User: The target is a DUF4174 domain-containing protein from Algoriphagus sanaruensis. How can a nanobody grip a site where small hydrophobic patches lie among lysines, glutamates and a glycine-rich loop?

Target: MIWMLFLLLVSFQETPQKPKDLVWKYRILIIQGRNEPKLFEETLKAEIEERKLALFWFSEGKLEKTIYPKRIDEASFLSLIEKKERWILIGLDGGKKAVGVEDPDFETLKKIIDSMPMRRLERSRNG

Starting nanobody: EVQLQASGGGLVQAGGSLRLSCAASGSGYRFLSMAWYRQSPGKERELVAKSNVLVPTYADSVKGRFTISNDAAKNTVDLQMNSLKPEDTAVYYCNARVARKGSSSGASDDVWGQGTQVTVSS

Folding the sequences together gives this model.
């Protein structure tokens, strides 16, 4: 009895999120490499959240840090970035917007995001 | 350096079908998305369908009638157009958003193919 109820509870655990589950909810930044990007500083958190940006830092194929509240299917996120790329940015519409080979810089990312049509709409509604 | 070649346009009766194809050529670029746009005389160019994104998108006027598909191995994107209407008459353009491999800035550019005419007669 108890074992069967436990197995049922385990089978209903939340399914890990895939990139398409974030479409129209978050912009996605995937970063890969051994060196931690300078994006997880507490001083940047408010500006990252204001832009609906979910961050995923992978090192050696493993998720090391994230700004996103749910579990993810790590392989499906990693499949979006090519081995020689340091980062890829995906917009709210699920479109691949930019890639880079050097460390991501928040001011550069901010300029890219703030130029997007959907970001301009967000800002006009908040104003 | 990146070139897009569109083909498959022509004249067709209302209710008919056409298949457009767009082939991309060039080396040293990352293809971020590929899309089909169209432009009727006196109107602005409009998105018809976009592929190579997490969720393919379609203009409301073509949903259920048009299907976009891509073949990453061949660097092609096709647009299957069914149940064509006279309102679908336009010049159809292939578009790709590309980034130079090894780019440090994350810059990307739009590349456009030459248009292919689609004419739907009643």
């Amino acid at each position: 009895m108890i074992w069967m109820l436990f197995l049922l509870l385990v089978s209903f655990q939340e399914t890990p999120q895939k990139p398409k589950d974030l479409v129209w909810k978050y912009r996605i930044l995937i970063i890969q490499g051994r060196n931690e990007p300078k994006l997880f500083e507490e001083t940047l958190k408010a500006e990252i959240e204001e832009r609906k940006l979910a961050l995923f830092w992978f090192s050696e194929g493993k998720l090391e840090k994230t700004i996103y509240p749910k579990r993810i299917d790590e392989a499906s996120f990693l499949s979006l970035i090519e081995k020689k790329e340091r980062w890829i940015l995906i917009g709210l519409d699920g479109g691949k917007k930019a890639v880079g080979v050097e460390d991501p810089d928040f001011e550069t990312l901010k300029k890219i995001i703030d130029s997007m049509p959907m970001r301009r709409l967000e800002r006009s509604r908040n104003g | 350096e990146v070139q897009l070649q569109a083909s498959g346009g022509g004249l067709v009766q209302a209710g008919g079908s056409l298949r457009l194809s767009c082939a991309a050529s060039g080396s040293g670029y990352r293809f971020l998305s590929m899309a089909w746009y169209r432009q009727s005389p006196g109107k602005e160019r409009e998105l018809v369908a976009k592929s190579n994104v997490l969720v393919p998108t379609y203009a409301d006027s073509v949903k259920g009638r048009f299907t976009i598909s891509n073949d990453a191995a061949k660097n092609t994107v096709d647009l299957q157009m069914n149940s064509l209407k006279p309102e679908d008459t336009a010049v159809y353009y292939c578009n790709a958003r590309v980034a130079r491999k090894g780019s440090s800035s994350g810059a990307s550019d739009d590349v456009w193919g030459q248009g292919t005419q689609v004419t739907v007669s009643s």

Reply: It has to cover nonpolar surface while accommodating nearby charges. Every structure and binding outcome here is computed, not measured. Numbering is sequential along each chain, rather than by an antibody scheme, and all swaps are in the nanobody.

User: Is the Leu32Phe+Val53Asp+Ala107Lys variant a weaker or stronger partner for the target?

Reply: Stronger, by prediction, so it becomes the working design. In CDR1, Leu32 rests against target Lys96 and Lys97; the broader Phe32 ring also reaches Ala98 and Val99, plausibly burying more nonpolar surface. In CDR2, Asp53 adds target Gly94 to valine's contact with Gly95. Lys107 in CDR3 finds no steady partner. No swap can be credited alone.

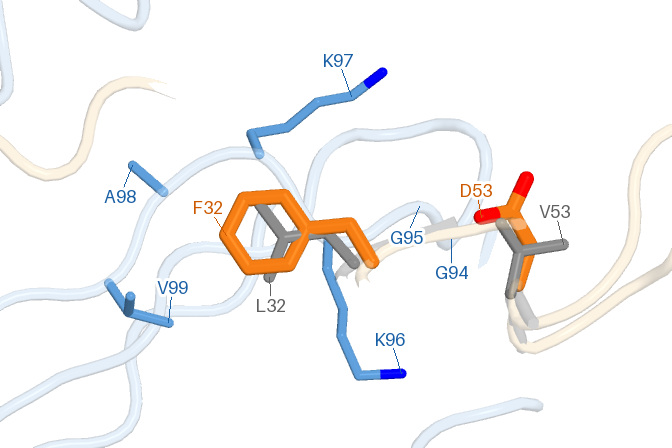
Leu32Phe and Val53Asp beside target Gly94 to Val99, with old side chains gray, new ones orange and target residues blue. Each close-up shows one of several predicted models, with close polar atoms joined by dashes; the text counts only contacts that most of the models share.

User: Suppose Arg30His+Phe32Leu+Asp53Tyr+Leu54Phe were present. Would this become a poorer binder?

Reply: Yes, far poorer in the model, with no reliable placement. Binder Arg30 forms salt bridges with target Glu82 and Glu85 and hydrogen-bonds to the Leu80 backbone; shorter, mostly neutral histidine probably cannot substitute. Binder Leu54 nestles against target Pro19, Val23 and Gly94, where a ring may fit badly.

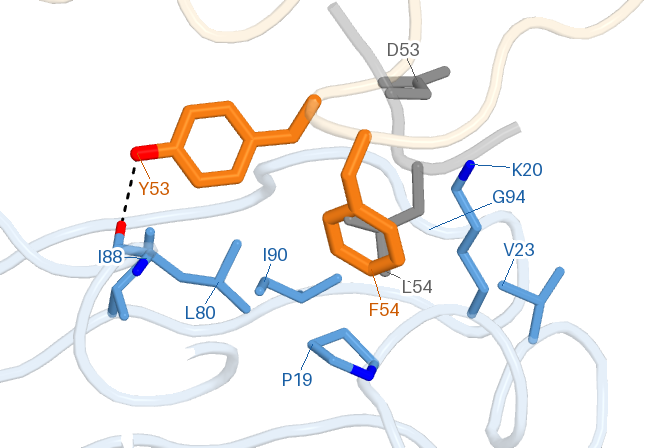
Leu54Phe and Asp53Tyr near target Pro19, Val23 and Gly94.

User: Could Asp53Arg+Leu54Glu+Gly106Asp weaken the interaction?

Reply: Yes, it is predicted to weaken it greatly, leaving the pose uncertain. Glu54 would bring charge into leucine's nonpolar niche, and Arg53 could repel target Lys96. Asp106 adds bulk where glycine skims target Lys97 to Val99.

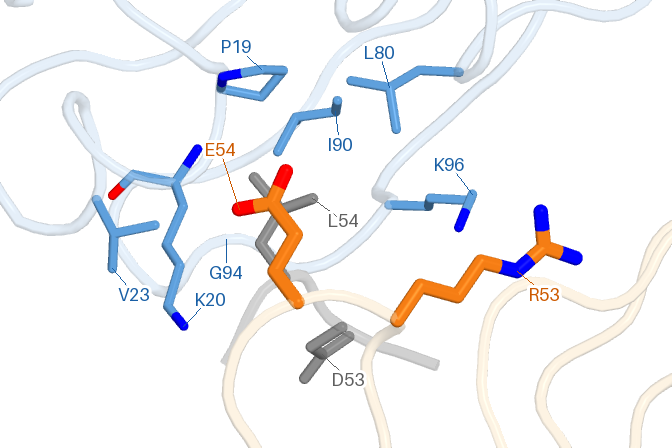
Leu54Glu and Asp53Arg, overlaid on the earlier pose, near target Pro19, Val23 and Lys96.

User: Determine whether binding rises after Phe32Tyr+Asp53Thr+Lys101Arg+Gly102Trp.

Reply: No, predicted binding falls. Tyr32 trades packing against target Val99 for a hydrogen bond to its backbone. Thr53 leaves the target's glycines to hydrogen-bond with Lys96. Arg101 gains a salt bridge to target Glu82, and Trp102 lies against target Lys84, Glu85 and Val101. These contacts don't explain the decline, though burying polar groups can cost more than their bonds repay.

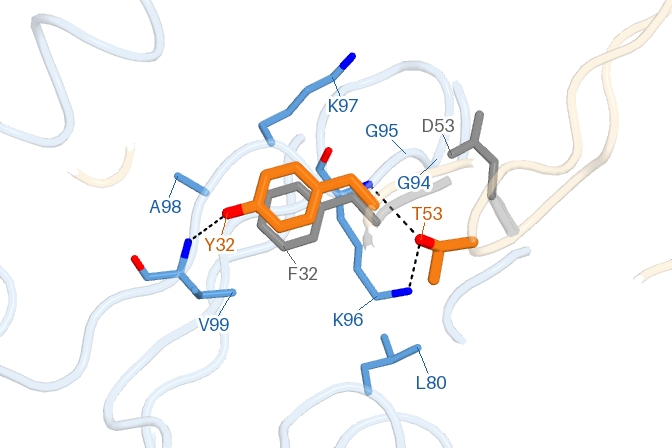
Phe32Tyr and Asp53Thr beside target Gly94 to Val99.

User: Consider Arg30Ser+Gly102Asn+Ser103Thr. Does it raise, lower or preserve binding?

Reply: It lowers predicted binding sharply, and no dependable complex emerges. Binder positions 102 and 103 only graze the target around Val101, so the likelier cause is Ser30, which lacks arginine's reach and charge for the target's glutamates.

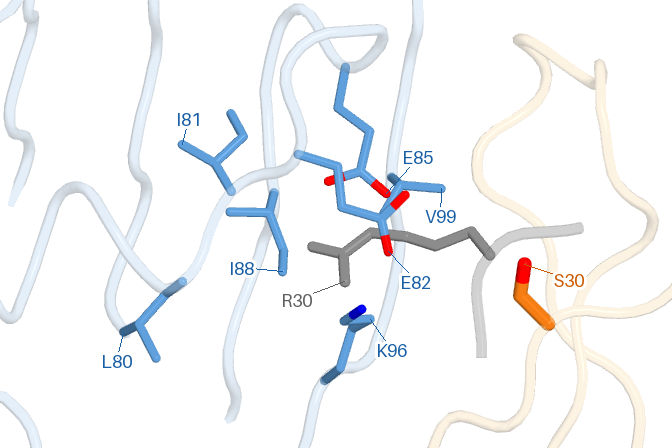
Arg30Ser near target Leu80, Glu82 and Glu85.

User: Does Phe31Asp+Phe32Ile+Leu54Asp+Ser103Thr make a weaker or stronger partner?

Reply: Much weaker, it appears, as the model cannot settle on a pose. Asp54 would put a carboxylate against target Pro19 and Val23, while branched Ile32 may cover less of the target's strand than the ring does. The other swaps alter only glancing contacts.

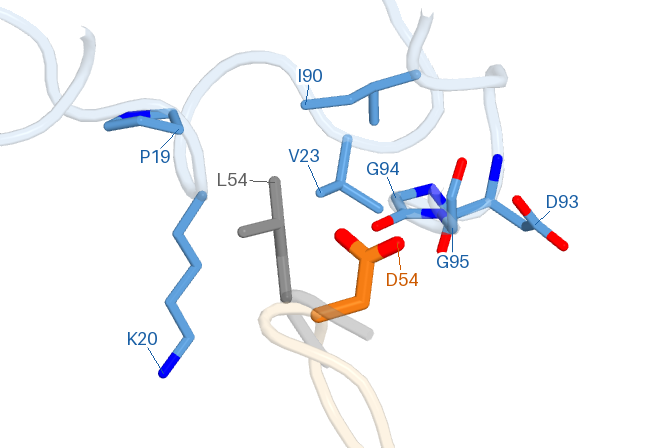
Leu54Asp, overlaid on the earlier pose, near target Pro19, Val23 and Gly94.

User: Suppose it carried Arg30Asp+Asp53Pro+Gly102Asp. Would it bind more poorly?

Reply: Yes, far more poorly by prediction, without a trustworthy pose. Asp30 would face target Glu82 and Glu85 with their own charge, probably turning attraction into repulsion. Pro53 may also distort CDR2 beside the target's glycines.

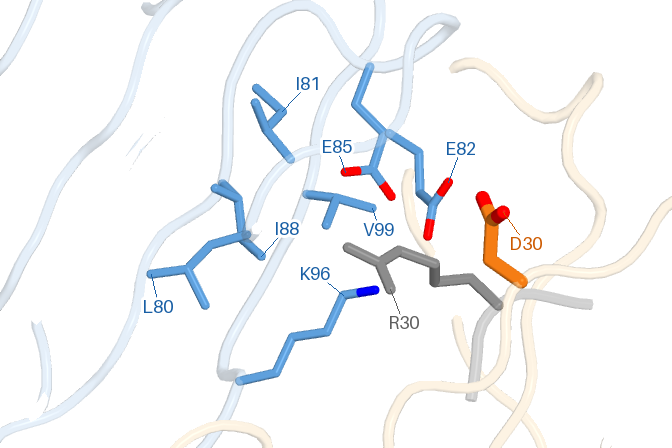
Arg30Asp near target Glu82, Glu85 and Lys96.

User: Could Phe31Asp+Asn52Asp+Leu54His+Ala99Leu weaken the interaction?

Reply: Yes, a large loss is expected, and the placement becomes unclear. His54 brings a polar ring to leucine's hydrophobic spot. Asp52 might disturb the backbone hydrogen bond that Asn52 makes with target Lys96, though the causes cannot be separated.

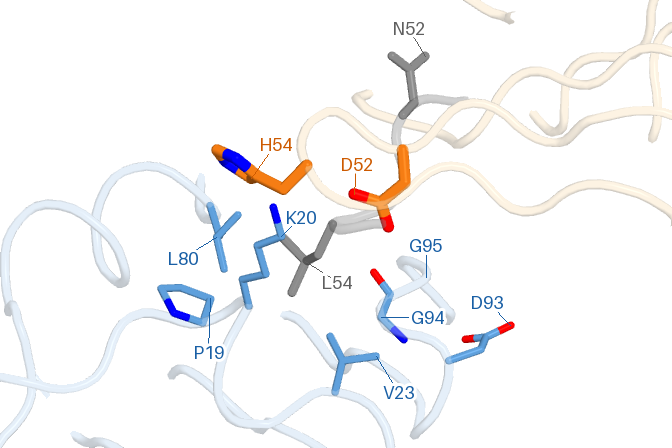
Leu54His and Asn52Asp, overlaid on the earlier pose, near target Pro19, Val23 and Gly94.

User: Does binding rise after Phe32Asp+Val55Trp+Ser103Asp+Gly106Ala?

Reply: No, computed binding falls steeply, with no convincing pose. Despite the target lysines nearby, Asp32 probably cannot replace the ring's packing along Lys96 to Val99. Trp55 may also be too bulky where valine meets target Lys20 and Val23.

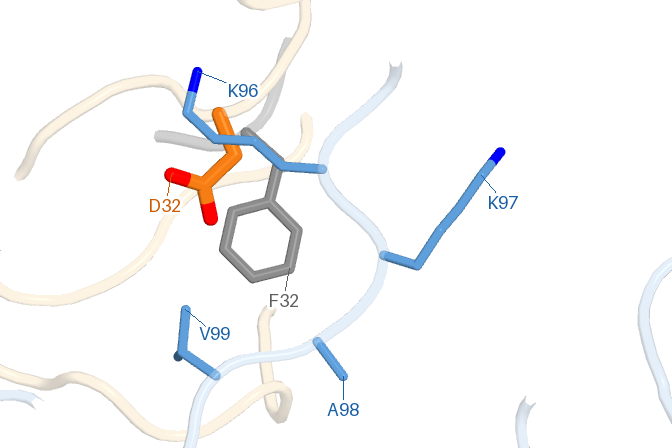
Phe32Asp, overlaid on the earlier pose, beside target Lys96 to Val99.

User: Consider Ser33Ala+Arg97Asn+Ala99Val+Lys101Arg. Is binding raised, lowered or preserved?

Reply: Raised, in the prediction, and this is the new working design. The binder's Val99 packs against the target's Val99, which alanine only brushes. Arg101 turns a faint contact with target Glu82 into a salt bridge, although it also does so in the weaker fourth-round variant. Asn97 grazes target Lys96, and Ala33 makes no steady contact. Binder Ser105 now meets target Trp87.

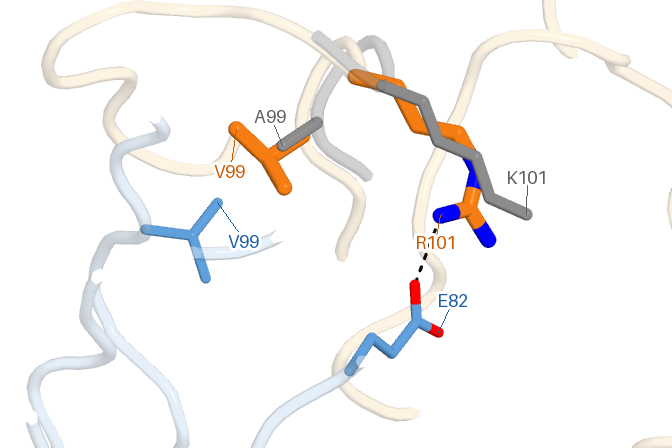
Lys101Arg and Ala99Val with target Glu82 and Val99.

User: Is the Gly28Ile+Phe31Val+Val55Phe+Pro56Thr variant a weaker or stronger partner?

Reply: Stronger, the model suggests, so all these swaps carry forward. Phe55 reaches target Lys20 as well as Val23; a ring suits lysine's hydrocarbon stem. The other swapped positions have no steady contact before or after, but may reshape the loops: binder Tyr29 now packs against target Lys84 and Glu85 and hydrogen-bonds to the latter. The Arg101 salt bridge and the Ser105 contact disappear, so neither seems essential.

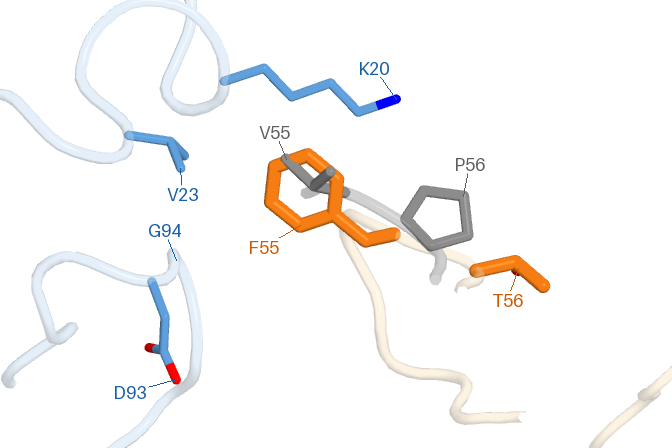
Val55Phe and Pro56Thr near target Lys20 and Val23.

User: Suppose Asn52Gly+Leu54Tyr+Phe55Val+Val99Ala were present. Would the binder be poorer?

Reply: Yes, it is predicted to be poorer. Val55 loses the ring's hold on target Lys20 and Val23, and Ala99 only brushes target Val99. Tyr54 keeps target Pro19 and Gly94 but gives up Leu80 and a backbone hydrogen bond to Lys20. Binder Phe32 also slips off target Ile88 and Lys97. Thinner hydrophobic packing is a plausible cause.

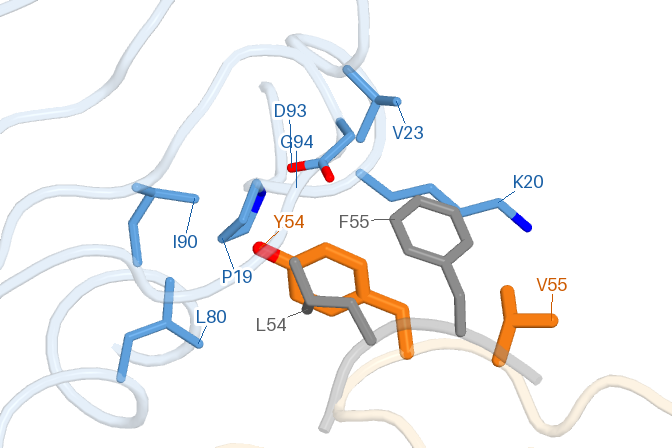
Leu54Tyr and Phe55Val near target Pro19, Lys20 and Val23.

User: Could Arg30Asp+Val99Glu+Lys107Leu+Ser108Glu weaken the interaction?

Reply: Yes, severely in the prediction, which yields no credible pose. Asp30 again would confront the target's glutamates, and Glu99 puts charge into a valine-to-valine contact. The side-chain hydrogen bonds from Lys107 to target Ser115 and from Ser108 to the target's Lys97 backbone are probably forfeited too.

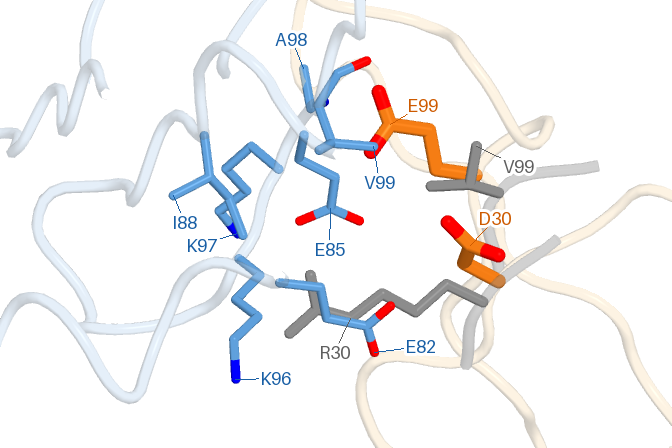
Arg30Asp and Val99Glu, overlaid on the earlier pose, near target Glu82, Glu85 and Val99.

User: Determine whether binding rises after Arg30His+Phe32Leu+Phe55Lys+Val99Ile.

Reply: No, modelled binding drops heavily, and the pose is unresolved. His30 likely loses the salt bridges, Leu32 offers less surface to the target's strands, and Lys55 would sit beside the like-charged target Lys20. The milder Val99Ile cannot be judged separately.

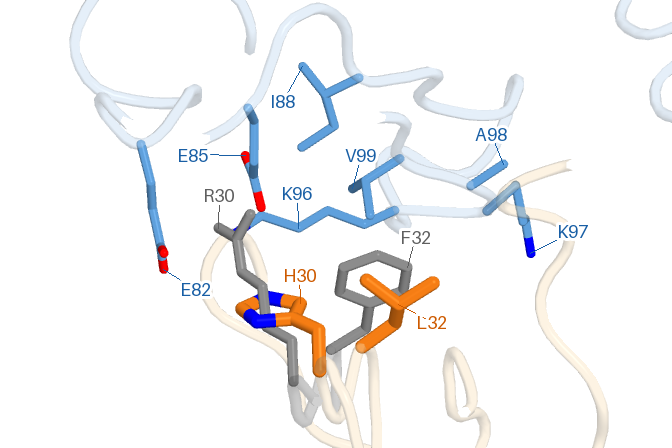
Arg30His and Phe32Leu near target Glu82, Glu85 and Ile88.

User: Consider Phe32Leu+Leu54Phe+Phe55Trp+Gly106Arg. Does it raise, lower or preserve binding?

Reply: It lowers expected binding greatly, with no secure placement. Larger side chains at 54 and 55 may crowd target Pro19, Lys20 and Val23, while position 32 loses its ring. Arg106 could disrupt the backbone hydrogen bond between glycine and target Val99.

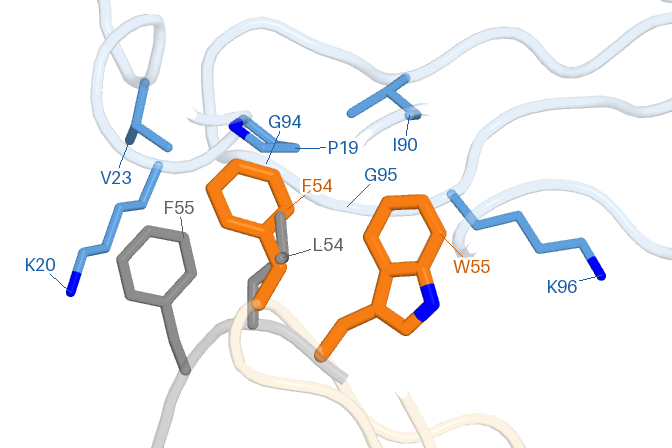
Leu54Phe and Phe55Trp near target Pro19, Lys20 and Val23.

User: Which design comes out best overall?

Reply: The working design from round eleven, which includes the swaps of rounds one and ten. It is predicted to bind far better than the start, with a confidently modelled interface.

Final nanobody: EVQLQASGGGLVQAGGSLRLSCAASGSIYRVFAMAWYRQSPGKERELVAKSNDLFTTYADSVKGRFTISNDAAKNTVDLQMNSLKPEDTAVYYCNANVVRRGSSSGKSDDVWGQGTQVTVSS

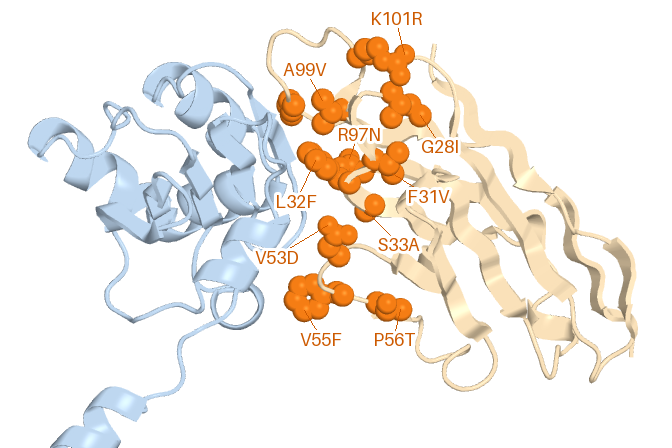
The whole final complex, with the target pale blue, the binder pale orange and side chains that differ from the start as orange spheres.

User: What does this target want from a binder?

Reply: The predictions favor arginine at binder position 30 for target Glu82 and Glu85, supported by Tyr29. They favor hydrophobic side chains of fitting size: Phe32 across target Ile88 and Lys96 to Val99, Leu54 against Pro19 and Leu80, Phe55 against Lys20 and Val23, and valine at 99 against the target's Val99. Binder Asp53 ends up salt-bridged to target Lys96, while Gly106, Lys107 and Ser108 hydrogen-bond to target Val99, Ser115 and Lys97.

They disfavor replacing Arg30, Phe32 or Leu54, putting charge on the hydrophobic contacts, and tryptophan at 55. Because swaps always come in groups, these preferences remain inferences.